# Side-chain replacements in a minibinder directed at protoporphyrinogen IX dehydrogenase

A site that mixes exposed hydrocarbon with charged and polar loops poses a double problem: a binder must cover the nonpolar surface while compensating the polar groups it strips of water. Such a site on protoporphyrinogen IX dehydrogenase [quinone] from *Pseudovibrio* was approached here with a 71-residue minibinder made of three helices and a C-terminal tail.

Target sequence: MKHYLGYASHDGQTQKIIDKIANTLEHKGHNVVLLPLVTGEEPLPRDLSVARIVIGAPIRYGFHLRPARVFIRRNLDDLNHAQTSFFSVNLTARKPGKDTPENNEYLRKFLTKSKFQPKHTAVFAGALNYPNYKPWDRLMIQLIMKMTNGPTDPKRSTEFTNWTAVQDFAISLSP

Starting binder sequence: MRELKLLLAALEGKAKDPDVDDDERANLKKNARATRRFIRENKHNLTPEKAKKHFEYIEEQLGLDPDDSSQ

Folding the sequences together gives this model.
């Protein structure tokens, strides 16, 4: 089965998650086509009647990245009629009870507001990569982590992603 | 209190970043205003528990994702 993996990311954790999904599907004998979403105006694949599509995006400042939002909005009806899956990457999913679609407020609000109806959804925790952050983002994240007893070392990276959950999601995409 | 003032500075500073789109900027500005109000209202009665709750509130409002938040 052919799978398109659409994603909004710039060499970050969302892309690593996409790569894991791709590898899992390929090991099961599926064909994978990566679809990086840079503007959201990328063409929708024309063969979705005989293929499946996954869209993944992180949350930034309360919103999934704009390329993912634009792509979904422009192609809403076609995606709702296709075999479409979606995953959200956000730091709150590191918390117990926030790692399911039902309990993650960002995913719930997005699906309700956009009227996007994917067949499968998931939420994954991302990572803290302090060395890569701009100064204001680093300060903001460090302060939040300090006050919530999370990692604060500006020279370290911390990964919260549950890779078993990512692999299980990928397997579910093509039973 | 020092952490709250730094948070406000970070929210205001990030709201001026040209990389941020209009929806994100509006949310950053909204939360900067909420933080400024919180600081003013708790100037003389701040507790660690109140401060922590405000940081948790801001985390929930922004959903900071390290993947692309500063790149």
């Amino acid at each position: 089965m052919k799978h398109y993996l659409g994603y909004a990311s710039h060499d970050g954790q969302t892309q690593k998650i996409i790569d894991k999904i791709a590898n899992t599907l390929e090991h099961k004998g599926h064909n994978v086509v990566l679809l990086p979403l840079v503007t959201g105006e990328e063409p929708l694949p024309r063969d979705l009647s005989v293929a499946r599509i996954v869209i993944g995006a992180p949350i930034r400042y309360g919103f999934h990245l704009r390329p993912a939002r634009v792509f979904i909005r422009r192609n809403l009806d076609d995606l709702n009629h296709a075999q479409t899956s979606f995953f959200s990457v956000n730091l709150t999913a590191r918390k117990p009870g926030k790692d399911t679609p039902e309990n993650n407020e960002y995913l719930r609000k997005f699906l309700t507001k956009s009227k996007f109806q994917p067949k499968h959804t998931a939420v994954f925790a991302g990572a803290l990569n302090y060395p890569n952050y701009k100064p204001w983002d680093r300060l903001m994240i460090q302060l939040i982590m300090k006050m919530t007893n999370g990692p604060t070392d500006p020279k370290r990276s911390t990964e919260f992603t549950n890779w078993t959950a990512v692999q299980d999601f990928a397997i579910s995409l093509s039973p | 209190m020092r952490e709250l003032k730094l948070l406000l500075a970070a929210l205001e500073g990030k709201a001026k970043d040209p990389d941020v789109d209009d929806d994100e900027r509006a949310n950053l500005k909204k939360n900067a205003r909420a933080t400024r109000r919180f600081i003013r209202e708790n100037k003389h009665n701040l507790t660690p528990e109140k401060a922590k709750k405000h940081f948790e509130y801001i985390e929930e409002q922004l959903g900071l994702d390290p993947d692309d938040s500063s790149q």

All structures and all changes in binding came from prediction, and none from measurement. Each variant was made from the current lead, initially the starting design, and compared with it.

## The helices and the adjoining tail

When it came to isoleucine in place of Ala9, together with threonine in place of Glu60, predicted binding stayed about where it was. On the first helix, Ile9 rested against the target's Trp136, which alanine had only grazed. On the third, Thr60 kept the backbone hydrogen bond to target Tyr106 but gave up the salt bridge to Lys98. A gain may have cancelled a loss, or neither may have mattered much. The starting design remained the lead.

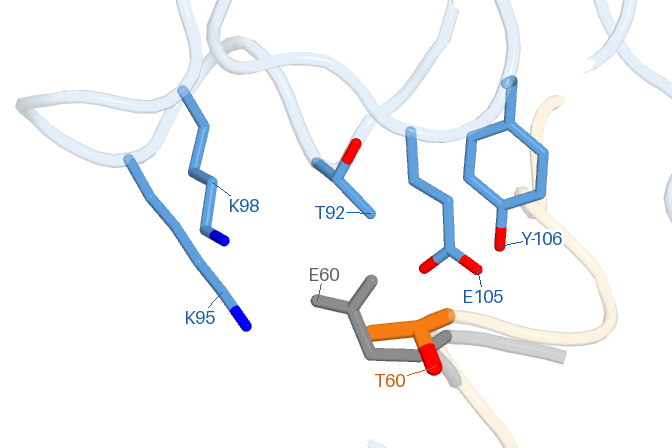
Threonine (orange) in place of Glu60 (gray), with target residues including Lys98, Glu105 and Tyr106 in blue. Throughout, dashed lines are the polar contacts of just the one model drawn; only those that persist from model to model count as bonds in the text.

The predicted outcome of isoleucine in place of Pro66 was an improvement in engagement of the target. Proline at this tail position had lain against target Tyr133, whereas isoleucine also reached Tyr61, Asp137 and Ile141. The binder's neighbouring Asp65 gained contact with target Asn90 and a hydrogen bond to the backbone of Gly126. The branched side chain probably filled the space better, and removing the proline ring may have let the tail settle. This variant became the current lead.

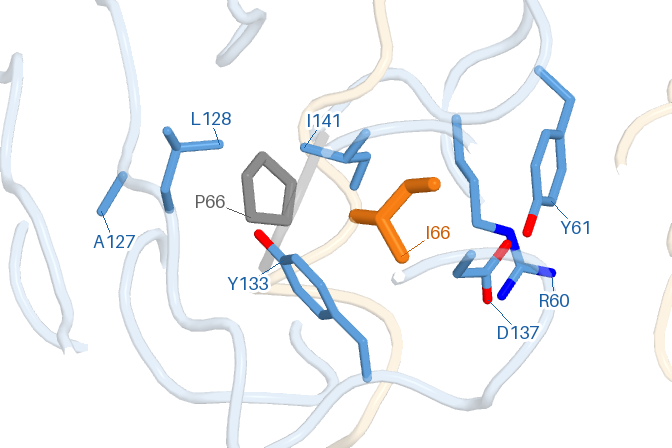
Isoleucine in place of Pro66, among target residues including Tyr61, Tyr133, Asp137 and Ile141.

Lysine in place of Phe55 seemed, in the model, to hurt binding. From the third helix, the phenyl ring had covered Leu143, Ile144 and Met147 on a target helix, and lysine retained only Met147. A flexible chain ending in a charge was presumably a poor substitute for a broad nonpolar face, and Phe55 was kept.

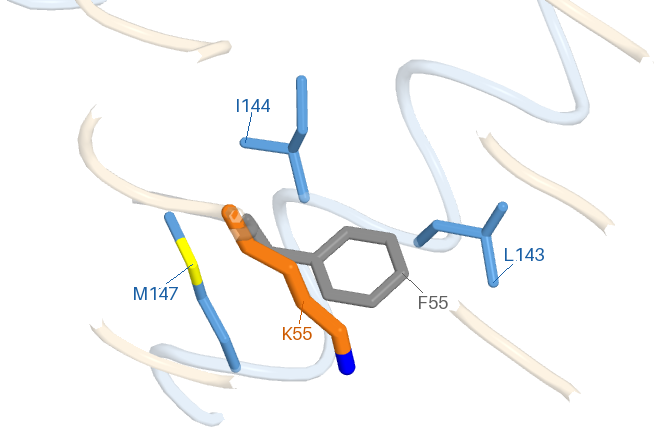
Lysine in place of Phe55, opposite the target's Leu143, Ile144 and Met147.

As for threonine in place of Gln61, predicted binding got worse. Both residues bonded to target Tyr106 through their backbone, so the contacts did not explain the loss. One possibility is that threonine, being β-branched, suited the third helix less well. The lead was unchanged.

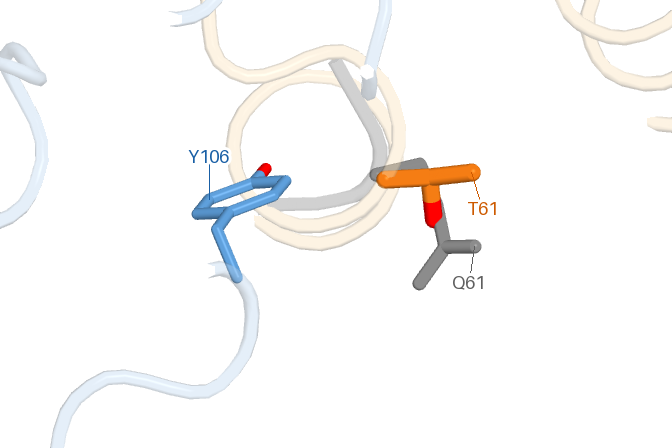
Threonine in place of Gln61, beside the target's Tyr106.

The computed outcome of tyrosine in place of Lys14, combined with leucine in place of Asp65, was a loss of engagement. Tyr14 preserved the packing of lysine and formed new hydrogen bonds, but lacked its salt bridge to target Asp137 and its hydrogen bond to Tyr61. In the tail, Asp65 had paired backbone to backbone with target Ile59, lain against Val89 and Asn90, and bonded to the backbone of Gly126. Leucine lost all of this and merely brushed target Arg60. Either replacement could have been responsible, and neither was carried forward.

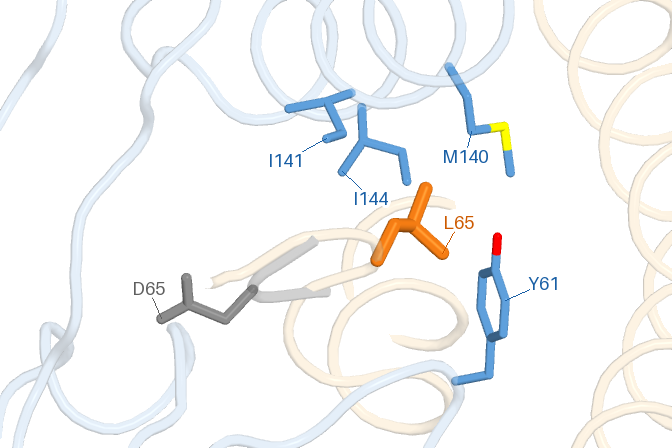
Leucine in place of Asp65, with the old binder laid onto the new pose and target Tyr61, Met140, Ile141 and Ile144 drawn.

Leucine in place of Asp68 appeared to weaken modelled binding. The aspartate had made only marginal contact with target His10, while leucine lay against Asn132. The added contact did not account for the result, although a hydrophobic group may have been ill suited to these polar loops. Asp68 stayed.

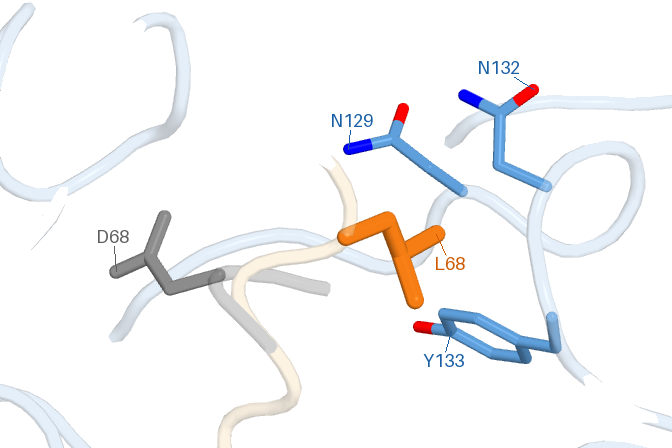
Leucine in place of Asp68, with the old binder laid onto the new pose, near target Asn129, Asn132 and Tyr133.

## The target's hydrophobic helix

With tryptophan in place of Gly13, predicted binding to the target declined. The indole settled against target Trp136, which glycine had scarcely reached. However, the binder's Lys14 lost its own contact with that residue, its Ala10 left target Leu139, and its Asp17 lost a salt bridge to target Lys134. The bulky ring apparently gained its contact at its neighbours' expense, and glycine was retained.

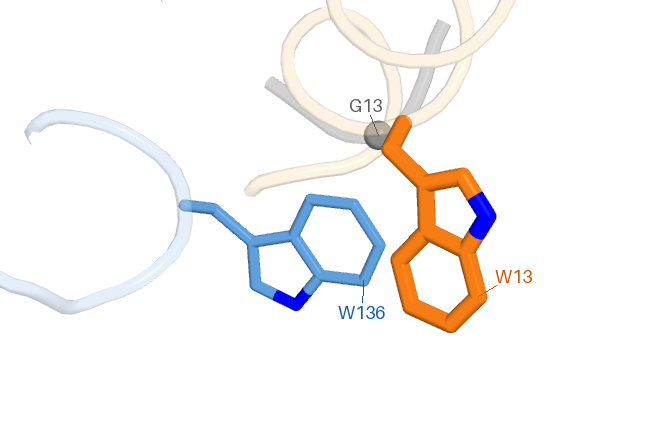
Tryptophan in place of Gly13, next to the target's Trp136.

The outcome of glutamate in place of Phe55 was a large loss in predicted engagement. Like lysine, glutamate touched target Met147 but relinquished Leu143 and Ile144, and the binder's Ala10 also parted from target Trp136. Since charges of both signs fared poorly, this patch most likely called for nonpolar cover. The heavier penalty for glutamate may reflect the cost of desolvating a carboxylate on a shorter chain. The lead again kept Phe55.

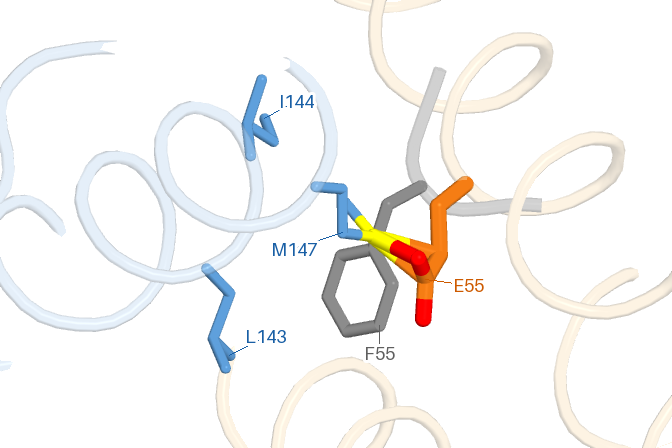
Glutamate in place of Phe55, facing target Leu143, Ile144 and Met147.

## The target loops around the tail

Arginine in place of Asp67 seemed to hurt predicted binding severely. Aspartate had hovered at the edge of the target segment from His10 to Gln13, and arginine made similarly faint contacts with Ser9, Asp11, Asn132 and Tyr133. The binder's Asp65 also lost its hydrogen bond to target Gly126. These modest changes explained the size of the loss only in part, but a long cation may have been incompatible with the site. The replacement was discarded.

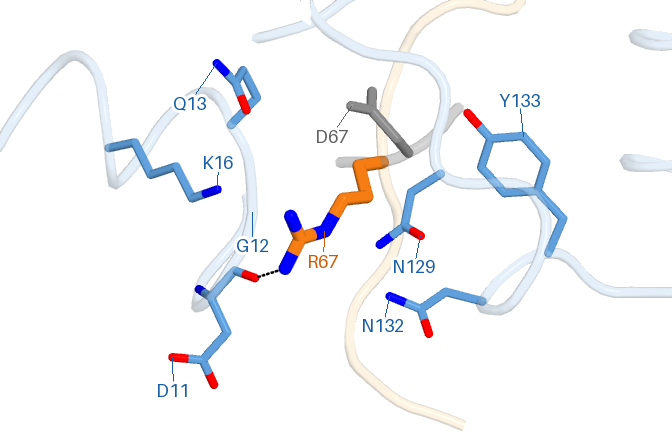
Arginine in place of Asp67, with target residues including Asp11, Gln13, Asn132 and Tyr133.

When it came to tryptophan in place of Glu60, paired with valine in place of Ile66, computed binding got worse. Trp60 exchanged the salt bridge to target Lys98 for packing against Lys98 and Glu105. Valine, a carbon shorter than isoleucine, held target Tyr133 and Asp137 but no longer reached Tyr61 or Ile141. This agreed with the earlier benefit of isoleucine, though the effects of the two replacements could not be separated. Neither was adopted.

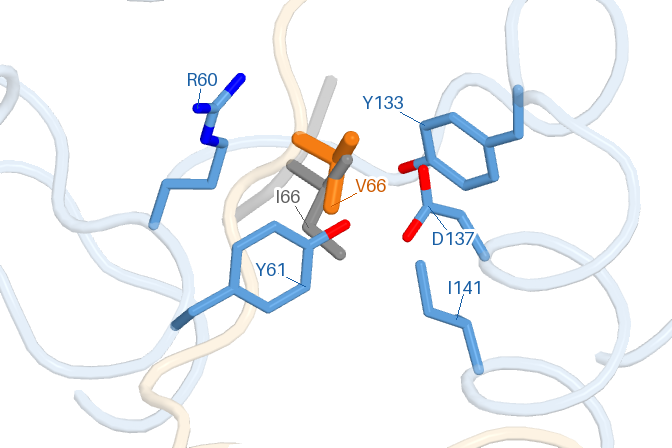
Valine in place of Ile66, with the target's Arg60, Tyr61, Tyr133, Asp137 and Ile141.

The predicted outcome of histidine in place of Asp65 was essentially no change in engagement. Histidine preserved the backbone pairing with target Ile59, bonded to the backbone of Ala127 instead of Gly126, and spread over more of the target, including Gln13, Pro58 and Leu91. A negative charge thus seemed dispensable here, while wider contact brought no evident advantage. The current lead kept aspartate.

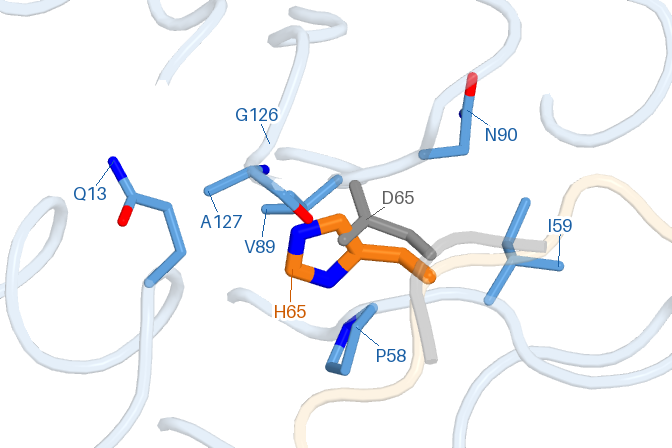
Histidine in place of Asp65, among target residues including Ile59, Val89, Asn90, Gly126 and Ala127.

Glutamate in place of Asp67 appeared to help modelled binding. Where aspartate had hardly made contact, glutamate formed hydrogen bonds to the target's Ser9 and Thr14, including the Thr14 backbone, and fitted against Gly12, Gln13 and Pro58. The extra methylene probably carried the carboxylate to the start of a target helix, where hydroxyls and backbone amides can accommodate an anion. That reading would also explain the result with arginine. Glu67 joined Ile66 in the current lead.

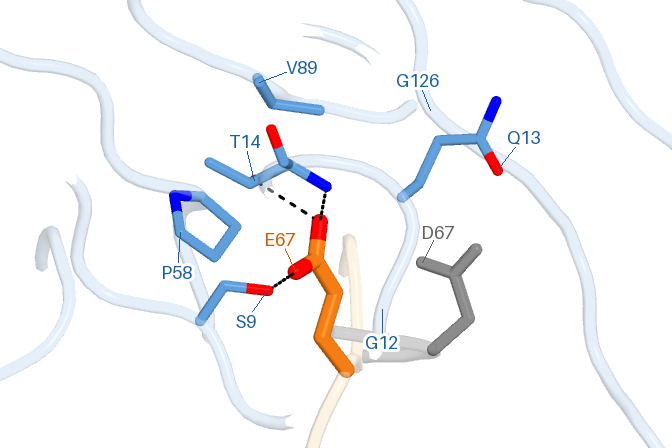
Glutamate in place of Asp67, with target residues including Ser9, Gly12, Gln13, Thr14 and Pro58.

## The nonpolar patch and its margins

With alanine in place of Leu8 and leucine in place of Ala51, predicted binding got better. Position 8 had no persistent contact with the target in either form. On the third helix, Leu51 packed against target Met147, which alanine had only skimmed, and the binder's Asp65 gained a hydrogen bond to the backbone of target Ala127. Extending the nonpolar cover beside Phe55 was a plausible cause, but an indirect contribution from Ala8 could not be excluded. Both replacements entered the lead.

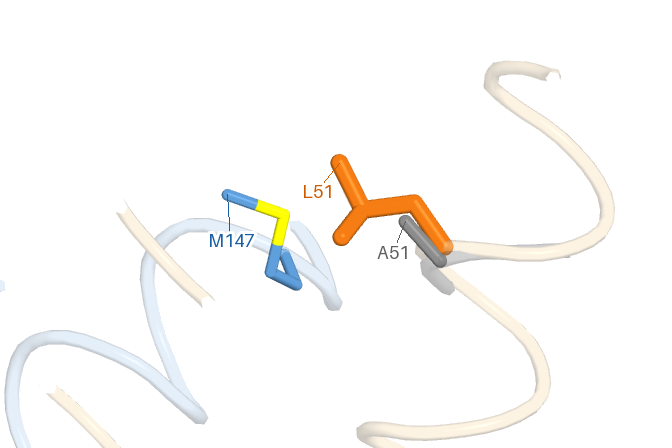
Leucine in place of Ala51, beside the target's Met147.

The computed outcome of tryptophan in place of Leu64 was a loss of engagement. Near the base of the tail, leucine had spanned target Tyr61 and Met140. Tryptophan kept Met140 and added Ile141, Ile144 and a backbone hydrogen bond with Leu91, but left Tyr61. Further along the binder, Asp65 lost its bond to target Leu91 and Asp68 its salt bridge to target Arg60. The larger ring may have displaced the tail, and Leu64 was retained.

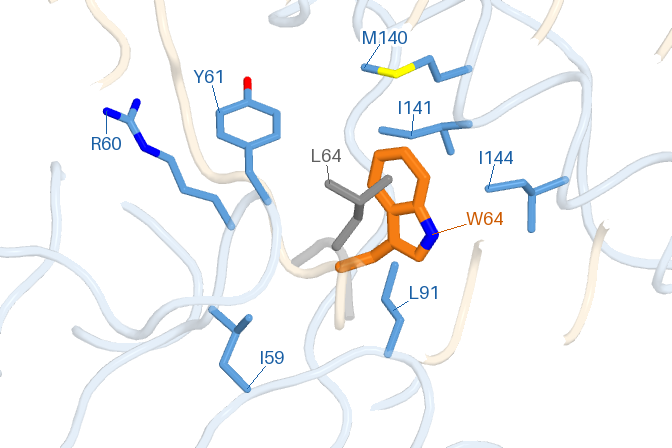
Tryptophan in place of Leu64, among target residues including Tyr61, Leu91, Met140, Ile141 and Ile144.

Lysine in place of Leu6 seemed about neutral for predicted binding. Both side chains only brushed target Leu139 and Leu143, so the charge could probably remain solvated at this margin of the first helix. The lead did not change.

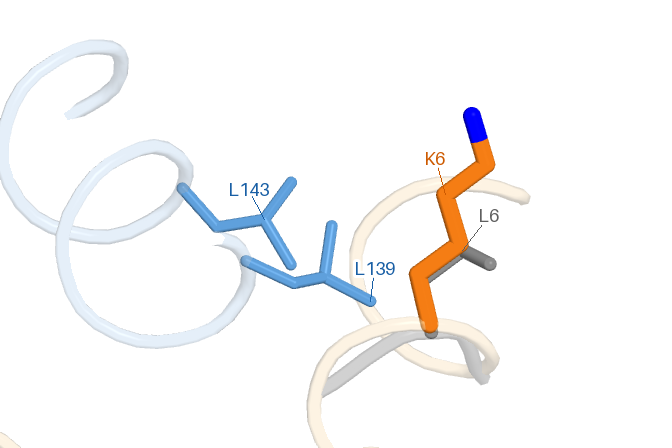
Lysine in place of Leu6, near target Leu139 and Leu143.

## The binder's second helix

As for arginine in place of Glu24, together with phenylalanine in place of Leu28, predicted binding got much worse. Glu24 had formed a salt bridge with target Arg60. Arginine instead bonded to the target backbone at Arg60, Phe63 and His64, and brought its positive charge close to Arg69. Phe28 lay against target Tyr61 as leucine had, while the binder's Lys14 lost its hydrogen bond to that tyrosine. Charge reversal against a basic surface was a likely cause, though the bulkier Phe28 may have shared in it. Neither was kept.

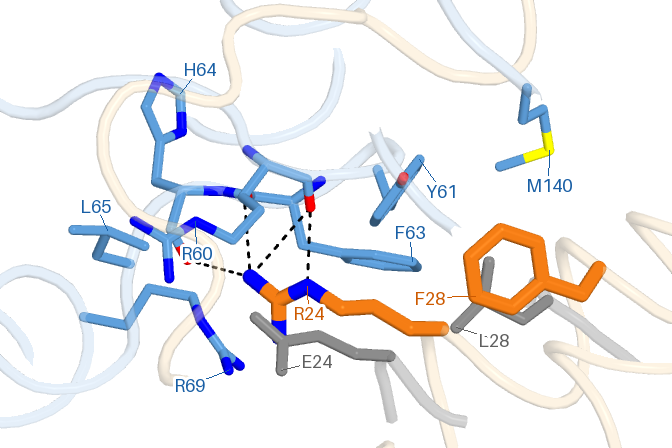
Arginine in place of Glu24 and phenylalanine in place of Leu28, with target residues including Arg60, Tyr61, Phe63 and Arg69.

## The interface as a whole

The best design overall carried Ala8, Leu51, Ile66 and Glu67. It was predicted to bind far better than the starting design, and its interface was modelled with confidence.

Final binder sequence: MRELKLLAAALEGKAKDPDVDDDERANLKKNARATRRFIRENKHNLTPEKLKKHFEYIEEQLGLDIEDSSQ

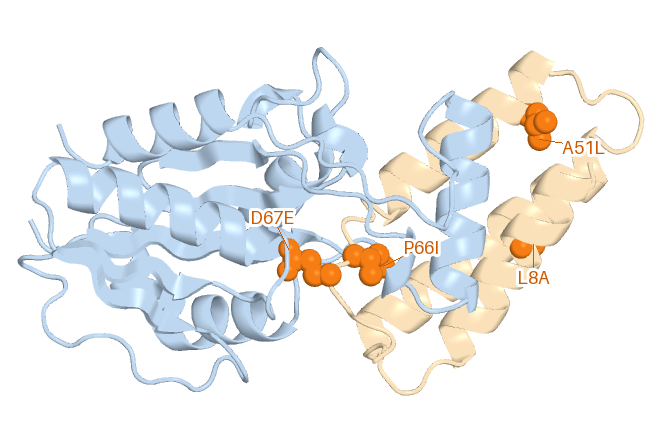
The whole final complex, with the target pale blue, the binder pale orange and side chains that differ from the start as orange spheres.

The predictions favored nonpolar cover for the target's Leu143, Ile144 and Met147, supplied by binder Phe55 and probably extended by Leu51. In the binder's tail they favored leucine over tryptophan at 64, a hydrogen-bonding residue at 65 that preserved backbone pairing with target Ile59, isoleucine at 66, and a carboxylate at 67 long enough to reach target Ser9 and Thr14. Around these, the preferred design retained complementary charges, with binder Lys14 facing target Asp137 and binder Glu24 facing target Arg60, although neither was varied alone.

The predictions disfavored a charge of either sign at binder position 55, arginine at 67, threonine at 61, leucine at 68, and tryptophan at 13 or 64. Added size tended to be favored where it reached unoccupied surface and left the neighbouring interactions intact.